Fitting an antibody to the helical face of a DUF1844 protein

A protein surface that mixes oily side chains with charged ones poses a chemical problem: a binder must cover the oily parts without leaving buried polar groups short of partners. Here the surface is a largely helical face of a DUF1844 domain-containing protein from Desulfovibrionales, and the binder is an antibody Fv. Every structure and outcome below is computed, and none is measured.

Target: MSEDGQDDLKCVCSDLPQLDFGTFVLSMSSSALVHLGDVPEPESGRIVKNIPAAKQTIDILCMLESKTRGNLTDQESRLLRDMLFELRMKYVQHTD

Starting design: VH: EVQLQQSGPELVKPGASVKVSCKASGYNFNENFMYWVKQSHGKSLEWIGYILPFFGLTSYNQKFKGKATLTVDKSSSTAFMHLNSLTSEDSAVYYCARAESLRHGGMDYWGQGTSVTVSS VL: DIVLTQSPASLAVSLGQRATISCKASQSLKYDGDDLLNWYQQKPGQPPKLLIYAASNLGSAIPARFSGSGSGTDFTLNIHPVQEEDAATYYCQQVRGSPRTFGGGTKLEIK

In silico complex, binder last:
Amino acid sequence: MSEDGQDDLKCVCSDLPQLDFGTFVLSMSSSALVHLGDVPEPESGRIVKNIPAAKQTIDILCMLESKTRGNLTDQESRLLRDMLFELRMKYVQHTD
Amino acid sequence: EVQLQQSGPELVKPGASVKVSCKASGYNFNENFMYWVKQSHGKSLEWIGYILPFFGLTSYNQKFKGKATLTVDKSSSTAFMHLNSLTSEDSAVYYCARAESLRHGGMDYWGQGTSVTVSS
Amino acid sequence: DIVLTQSPASLAVSLGQRATISCKASQSLKYDGDDLLNWYQQKPGQPPKLLIYAASNLGSAIPARFSGSGSGTDFTLNIHPVQEEDAATYYCQQVRGSPRTFGGGTKLEIK
């Protein structure tokens, strides 16, 4: 709680498989594409649409773009913007 | 220096399958989009789809869903396109191409192309 | 699908003159202030080569005699002065919509 958690949190996360912002964005993007029906659900291998869940996932990524502004590397920022562009384009295709 | 080296020409019979490879070097393979493009003789270019190697994340032109399957082998920095159930309409030159961005920058490096000929 | 119509289908231009190639889109290609239209050059037996991205930005190591202009639905590639090595087919491409689509091509010949 009150100890400087920055180093402690980083150490705990470093003992797990490498997690970075790019990996997180790609994971969220994959989930959105699954919900849009563009990618088969990993466990079942079937196409299962859930457009409201896709919208929610895209909205989360939009919020993250705003909250992380000025704190991303150029590569991270490009990836996030690219995935949002693709997801928004595909979302429109599924909703008229 | 960015290079995309594609596998050699294929001559196949109708109904067969073919797997085209595209070996990348000189850049971060996992974090850049790899596009695949078809060019039939005397015709324009058609976008097949892309793959982002990091997760094997794919997006396809609806026209090529079921025909083409895009995969990668991250350890060898190689992208693959599998074409199934080939017909004469699948005869074309197929290109892989890198893009750093889906909306900005274009396809700035291209493989040399792989000729696929389906003879009846 | 967004259709890109190129004109002319072919043209012949004398060395040193200006070549002008048009690409018209069936829908606006504008997104967030950018026009998402690229131009490629393709010589026989070679892959396409990126010339222009986002309507007017010059690709890496592309000579300044190539320029792109236009917005929305109407785009132009200009080559001035035309040189012998510019004999090729030129394609526009949009990346605004899915699927990405290409124009039908314009063949440039040197008189």

Numbering is sequential along each chain. Antibody residues are marked HC (heavy chain) or LC (light chain), and unmarked residues are the target's. Each variant is compared with the baseline, the best design up to that point.

At the start, HC CDR-H2 lies against L26, L33 and M83, while HC CDR-H3 meets D82, F85 and E86. The light chain covers F85 and M89, and LC R100 forms a salt bridge with E86.

What happens when HC E31D shortens an acid in CDR-H1 and HC F55Y adds a hydroxyl to a ring in CDR-H2?

Result: The variant scores above the start and becomes the baseline, keeping both changes. HC E31 hydrogen-bonds to Q75, whereas the aspartate only grazes it. HC Y55 rests on L26 and S27 just as the phenylalanine does, and HC S101 gains packing against R78. These contacts do not clearly explain the gain, and neither change can take sole credit.

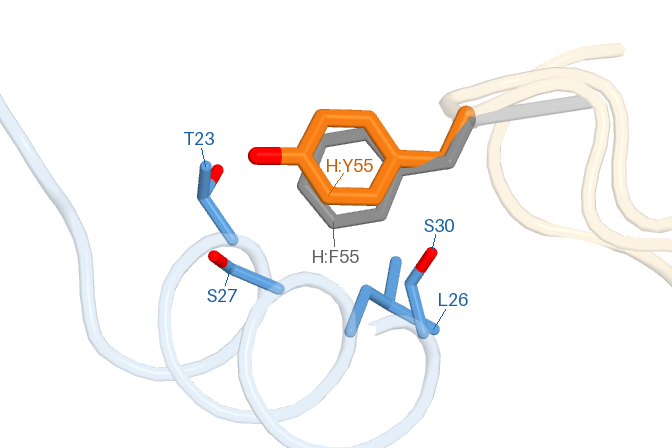
HC F55Y beside T23, L26, S27 and S30, with the old side chain gray, the new one orange and target residues blue. These views use one predicted model apiece and draw its polar contacts as dashes; the text goes by what most predictions agree on, which may be fewer bonds.

How does HC L102F, an aromatic ring in place of leucine in CDR-H3, affect the design?

Result: It ranks far lower, so the baseline stands. HC L102 packs against D82 and E86 and hydrogen-bonds to D82 through its backbone. With phenylalanine, the complex cannot be placed with confidence. The rigid ring may fit poorly between these acids.

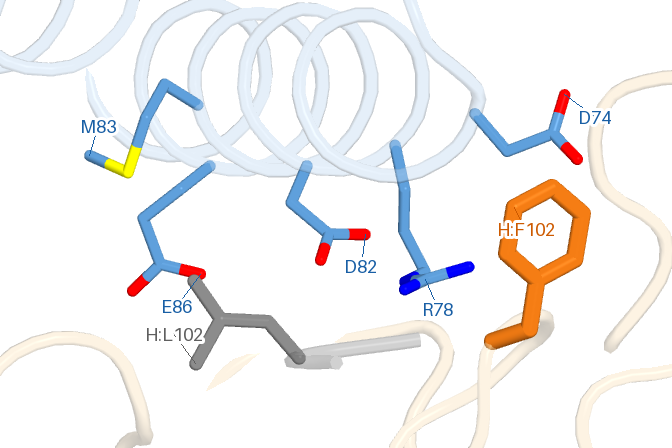
HC L102F laid onto the earlier design's pose, with D74, R78, D82, M83 and E86.

Suppose CDR-H2 gains an acid through HC L57E while CDR-H3 loses one through HC E100G. What follows?

Result: The pair is predicted to impair binding and is dropped. HC L57 lies on L33 and M83, but glutamate packs against L26 instead, and the hydrogen bond from HC Y50 to E86 disappears. HC position 100 only brushes R78 and D82 in either form. A charge plausibly suits the oily patch poorly, though glycine could also loosen CDR-H3.

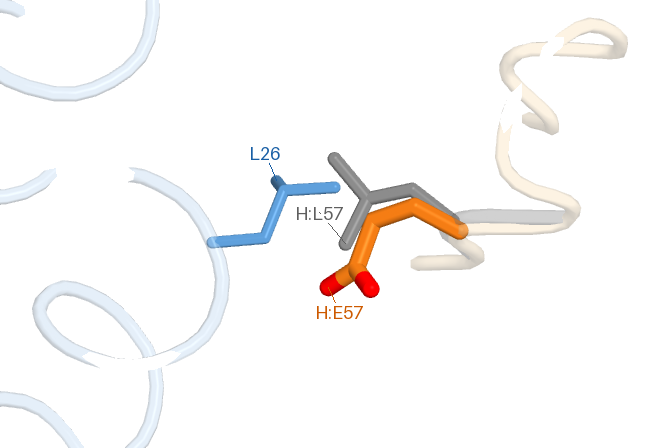
HC L57E near L26, with the old binder laid onto the new pose.

What does HC L57W do at the same CDR-H2 position?

Result: This variant is predicted to bind far better and becomes the baseline. Tryptophan keeps leucine's contacts with L33 and M83 and extends over L26, S29 and S30. HC L52 and HC F54 give up their packing, while HC Y55 reaches G22 and L79, and framework HC K65 hydrogen-bonds to the backbone of D38. The broad indole ring probably covers this mostly nonpolar patch more fully than leucine or glutamate can. In the new baseline, HC D31 also packs on Q75 and hydrogen-bonds to it.

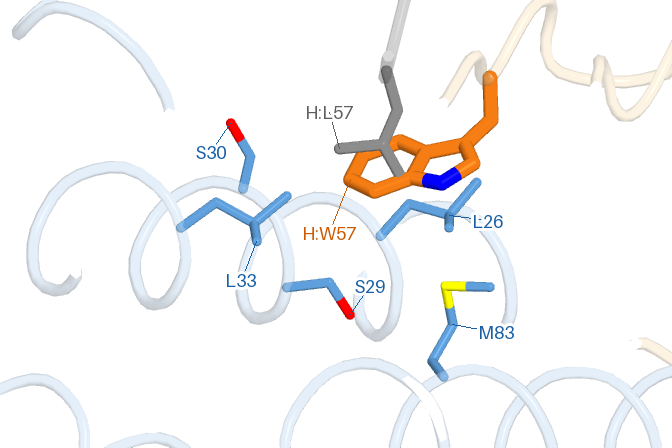
HC L57W with L26, S29, S30, L33 and M83.

How does the design fare with HC D31N, which neutralizes that aspartate, and LC R96F in CDR-L3?

Result: It scores far below the baseline. Asparagine leaves Q75 and merely skims L26. LC R96 lightly touches M89, and phenylalanine adds only a faint contact with F85. HC W57 loses S30, HC K65 loses D38, and LC S98 comes off M89. Either change could be responsible.

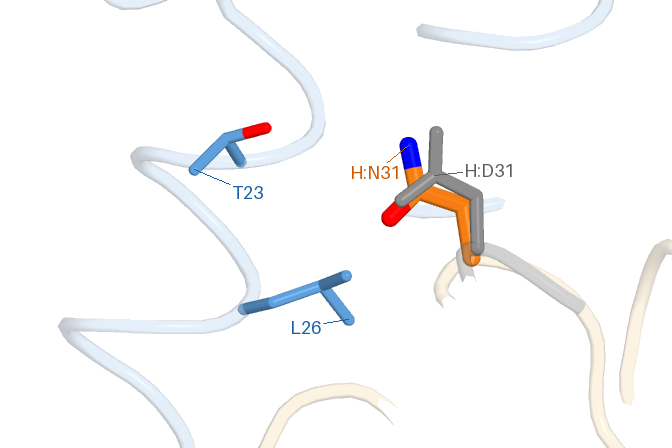
HC D31N near T23 and L26, with the old binder laid onto the new pose.

What if HC D31E restores the longer acid, alongside HC H104S in CDR-H3?

Result: The variant ranks lower. Glutamate still packs on Q75 but lacks aspartate's hydrogen bond, and neither residue at HC position 104 holds a steady target contact. Length may matter as well as charge in this baseline, although an indirect effect of the serine remains possible.

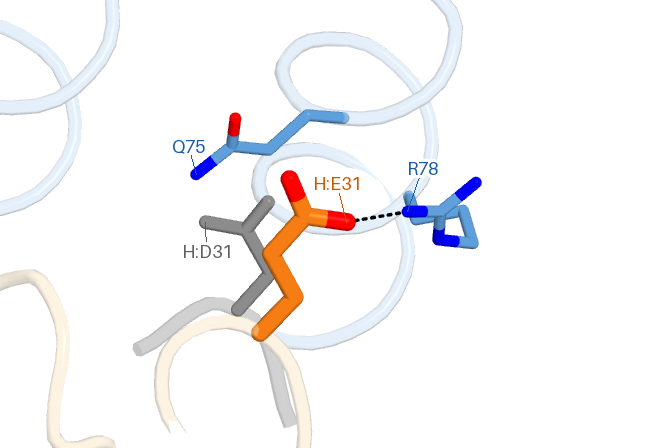
HC D31E with Q75 and R78.

What is the effect of a small, branched, nonpolar residue, HC D31V, on its own?

Result: It is predicted to be very harmful. Valine cannot hydrogen-bond to Q75 through its side chain and sits only loosely by L26, Q75 and L79. HC L52 and HC F54 regain packing, but HC Y55 leaves G22 and L79, and HC F33 leaves D82. This lone change suggests that the aspartate helps position the neighboring loops.

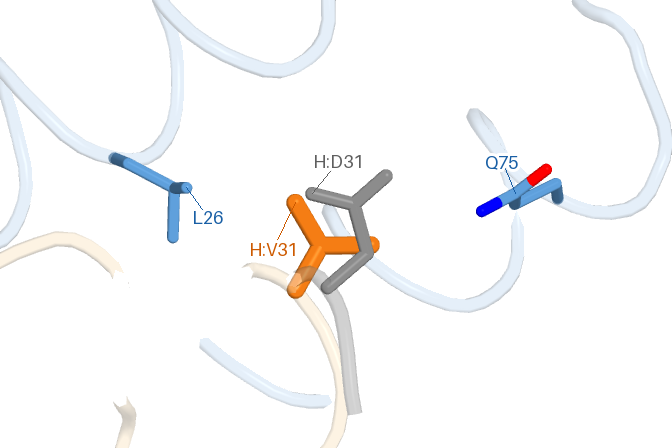
HC D31V near L26 and Q75, with the old binder laid onto the new pose.

Consider HC D31L together with HC S59Y in CDR-H2. Where does this variant rank?

Result: It ranks far lower, and no reliable pose emerges. Leucine removes the group that bonds to Q75, while tyrosine adds bulk where serine just reaches E86 and K90. Without a trustworthy structure, the contacts cannot show which matters more.

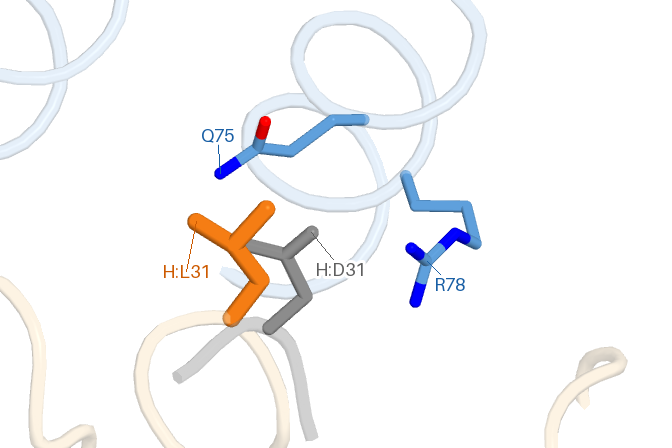
HC D31L laid onto the earlier design's pose, with Q75 and R78.

How does HC L102F behave now that the baseline carries HC W57?

Result: Again it scores far below the baseline. Phenylalanine packs on R81 and D82, losing leucine's contact with E86 and its backbone bond to D82. New contacts, including a hydrogen bond from HC Y35 to E86, come at the expense of those from HC D31 to Q75, HC K65 to D38 and HC R103 to F85. Both tests suggest that the ring disturbs how CDR-H3 sits.

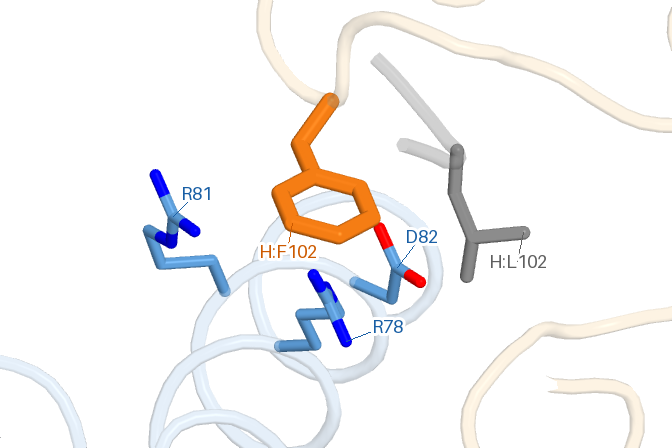
HC L102F with R78, R81 and D82, the old binder laid onto the new pose.

What comes of combining HC D31S with LC R96Y?

Result: The combination is predicted to bind worse. Serine is polar but short, and it keeps only a light touch on Q75 in place of the hydrogen bond. Tyrosine grazes F85 and M89, adding little to arginine's slight contact. As in the variant with LC F96, the HC K65 bond to D38 and the LC S98 packing on M89 vanish. The blame cannot be divided.

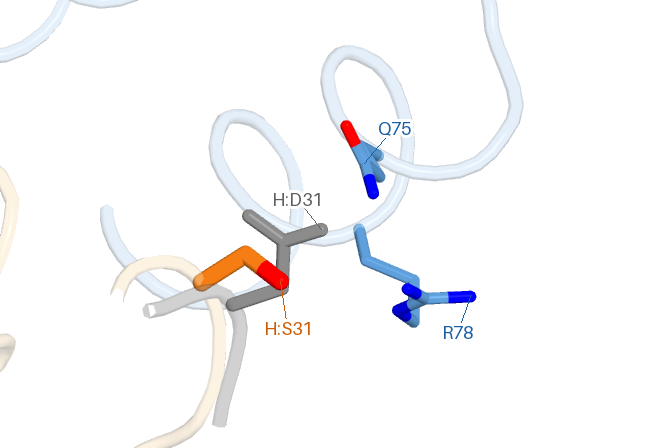
HC D31S with Q75 and R78.

How does the interface respond to HC F33H in CDR-H1 and LC S98G in CDR-L3?

Result: The variant scores below the baseline. Histidine trades phenylalanine's packing on D82 and M83 for a hydrogen bond to D82. Glycine loses serine's packing on M89 and its backbone bond to Q93. LC Y31 and LC R96 move onto M89, while HC D31 stops packing on Q75. The new contacts apparently fail to repay the combined losses.

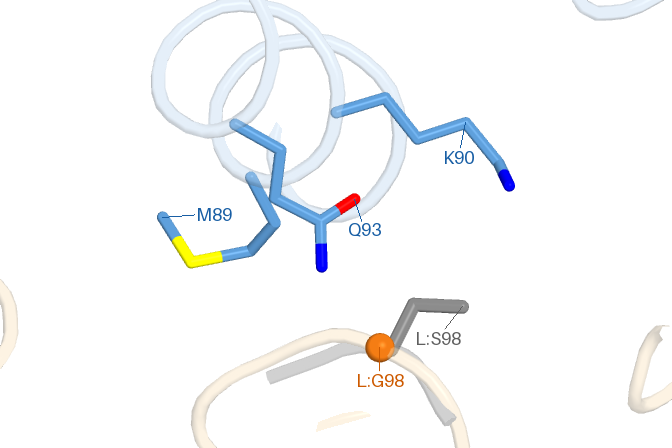
LC S98G with M89, K90 and Q93.

What does reversing a charge with HC D31K do?

Result: This change is predicted to impair binding severely. Lysine abandons Q75 for a salt bridge with D20. HC Y55 gains a bond to the S27 backbone but loses G22 and L79, and HC K65 releases D38. A salt bridge seems to be poor compensation if the surrounding contacts shift to accommodate it.

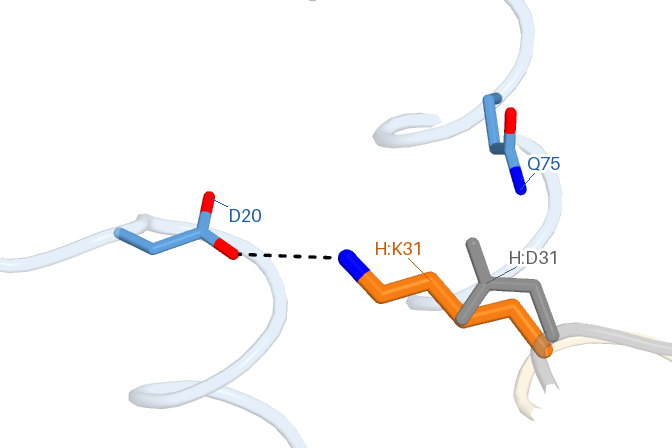
HC D31K with D20 and Q75, the old binder laid onto the new pose.

What happens around F85 with HC R103H in CDR-H3 and LC Y31E in CDR-L1?

Result: The variant ranks far lower. Both new residues still pack on F85, and histidine adds packing and a backbone bond to D82. However, LC Y31's hydrogen bond to R88 is gone, glutamate forms no salt bridge in its place, and HC K65 loses D38. An acid may cover the F85 ring less well than tyrosine, but neither change is tested alone.

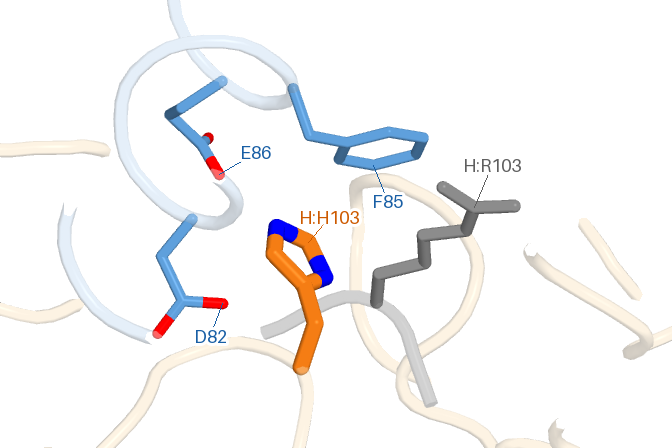
HC R103H with D82, F85 and E86.

What if HC D31V is paired with HC Y55F, which removes the CDR-H2 hydroxyl?

Result: Predicted binding is far worse, and the pose shifts. Valine packs on L26 instead of bonding to Q75. The ring at HC position 55 keeps L26 but moves from G22, T23 and L79 to S30, L33 and V39, while HC W57 loses L26 and S29. Since valine alone already causes a large drop, this says little about the hydroxyl's worth.

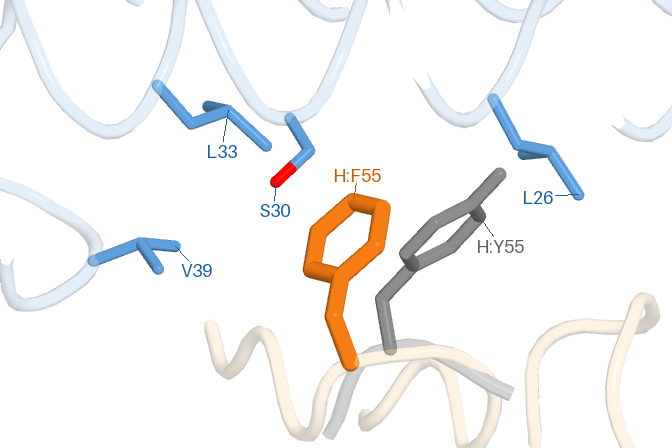
HC Y55F with L26, S30, L33 and V39, the old binder laid onto the new pose.

How do HC F33Y in CDR-H1 and HC F54Q in CDR-H2 fare together?

Result: They are predicted to improve binding, and both enter the baseline. Tyrosine gives up phenylalanine's contact with M83 but keeps the packing on D82 and adds a hydrogen bond to it. Histidine, by comparison, makes the bond without the packing. HC F54 has no steady target contact, and glutamine just grazes Q75. Tyrosine's double role is a plausible explanation, though replacing an idle oily ring may also help.

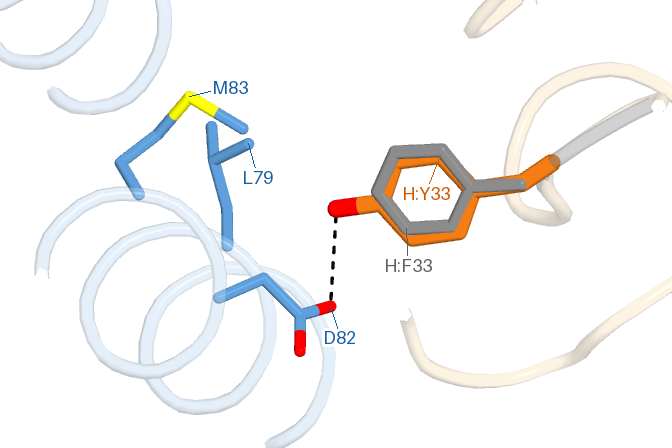
HC F33Y with L79, D82 and M83.

This last variant is the best overall. It carries HC E31D, F33Y, F54Q, F55Y and L57W, ranks far higher than the start, and has a confidently predicted interface.

Final design: VH: EVQLQQSGPELVKPGASVKVSCKASGYNFNDNYMYWVKQSHGKSLEWIGYILPQYGWTSYNQKFKGKATLTVDKSSSTAFMHLNSLTSEDSAVYYCARAESLRHGGMDYWGQGTSVTVSS VL: DIVLTQSPASLAVSLGQRATISCKASQSLKYDGDDLLNWYQQKPGQPPKLLIYAASNLGSAIPARFSGSGSGTDFTLNIHPVQEEDAATYYCQQVRGSPRTFGGGTKLEIK

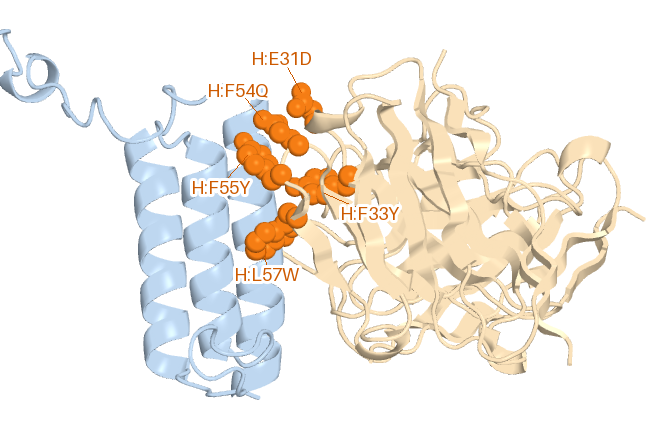
The final complex, with the target pale blue, the binder pale orange and side chains that differ from the start as orange spheres.

For this target, the predictions favor a broad aromatic side chain at HC position 57, covering the patch around L26, L33 and M83, with HC Y55 alongside. With that tryptophan present, they favor aspartate at HC position 31, facing Q75. Leucine is preferred at HC position 102, between D82 and E86, and tyrosine at HC position 33 is promising, though tested only in a pair.

The favored design also gives the target's acids polar partners: HC S101 for D82, and HC Y50 and LC R100 for E86. It covers F85 with HC R103, LC Y31 and LC L36, and meets M89 and Q93 with LC S98. The clearest things to avoid are phenylalanine at HC position 102 and valine or lysine at HC position 31. Paired changes add weaker warnings against acids at HC position 57 or LC position 31, aromatic rings at LC position 96, and glycine at LC position 98.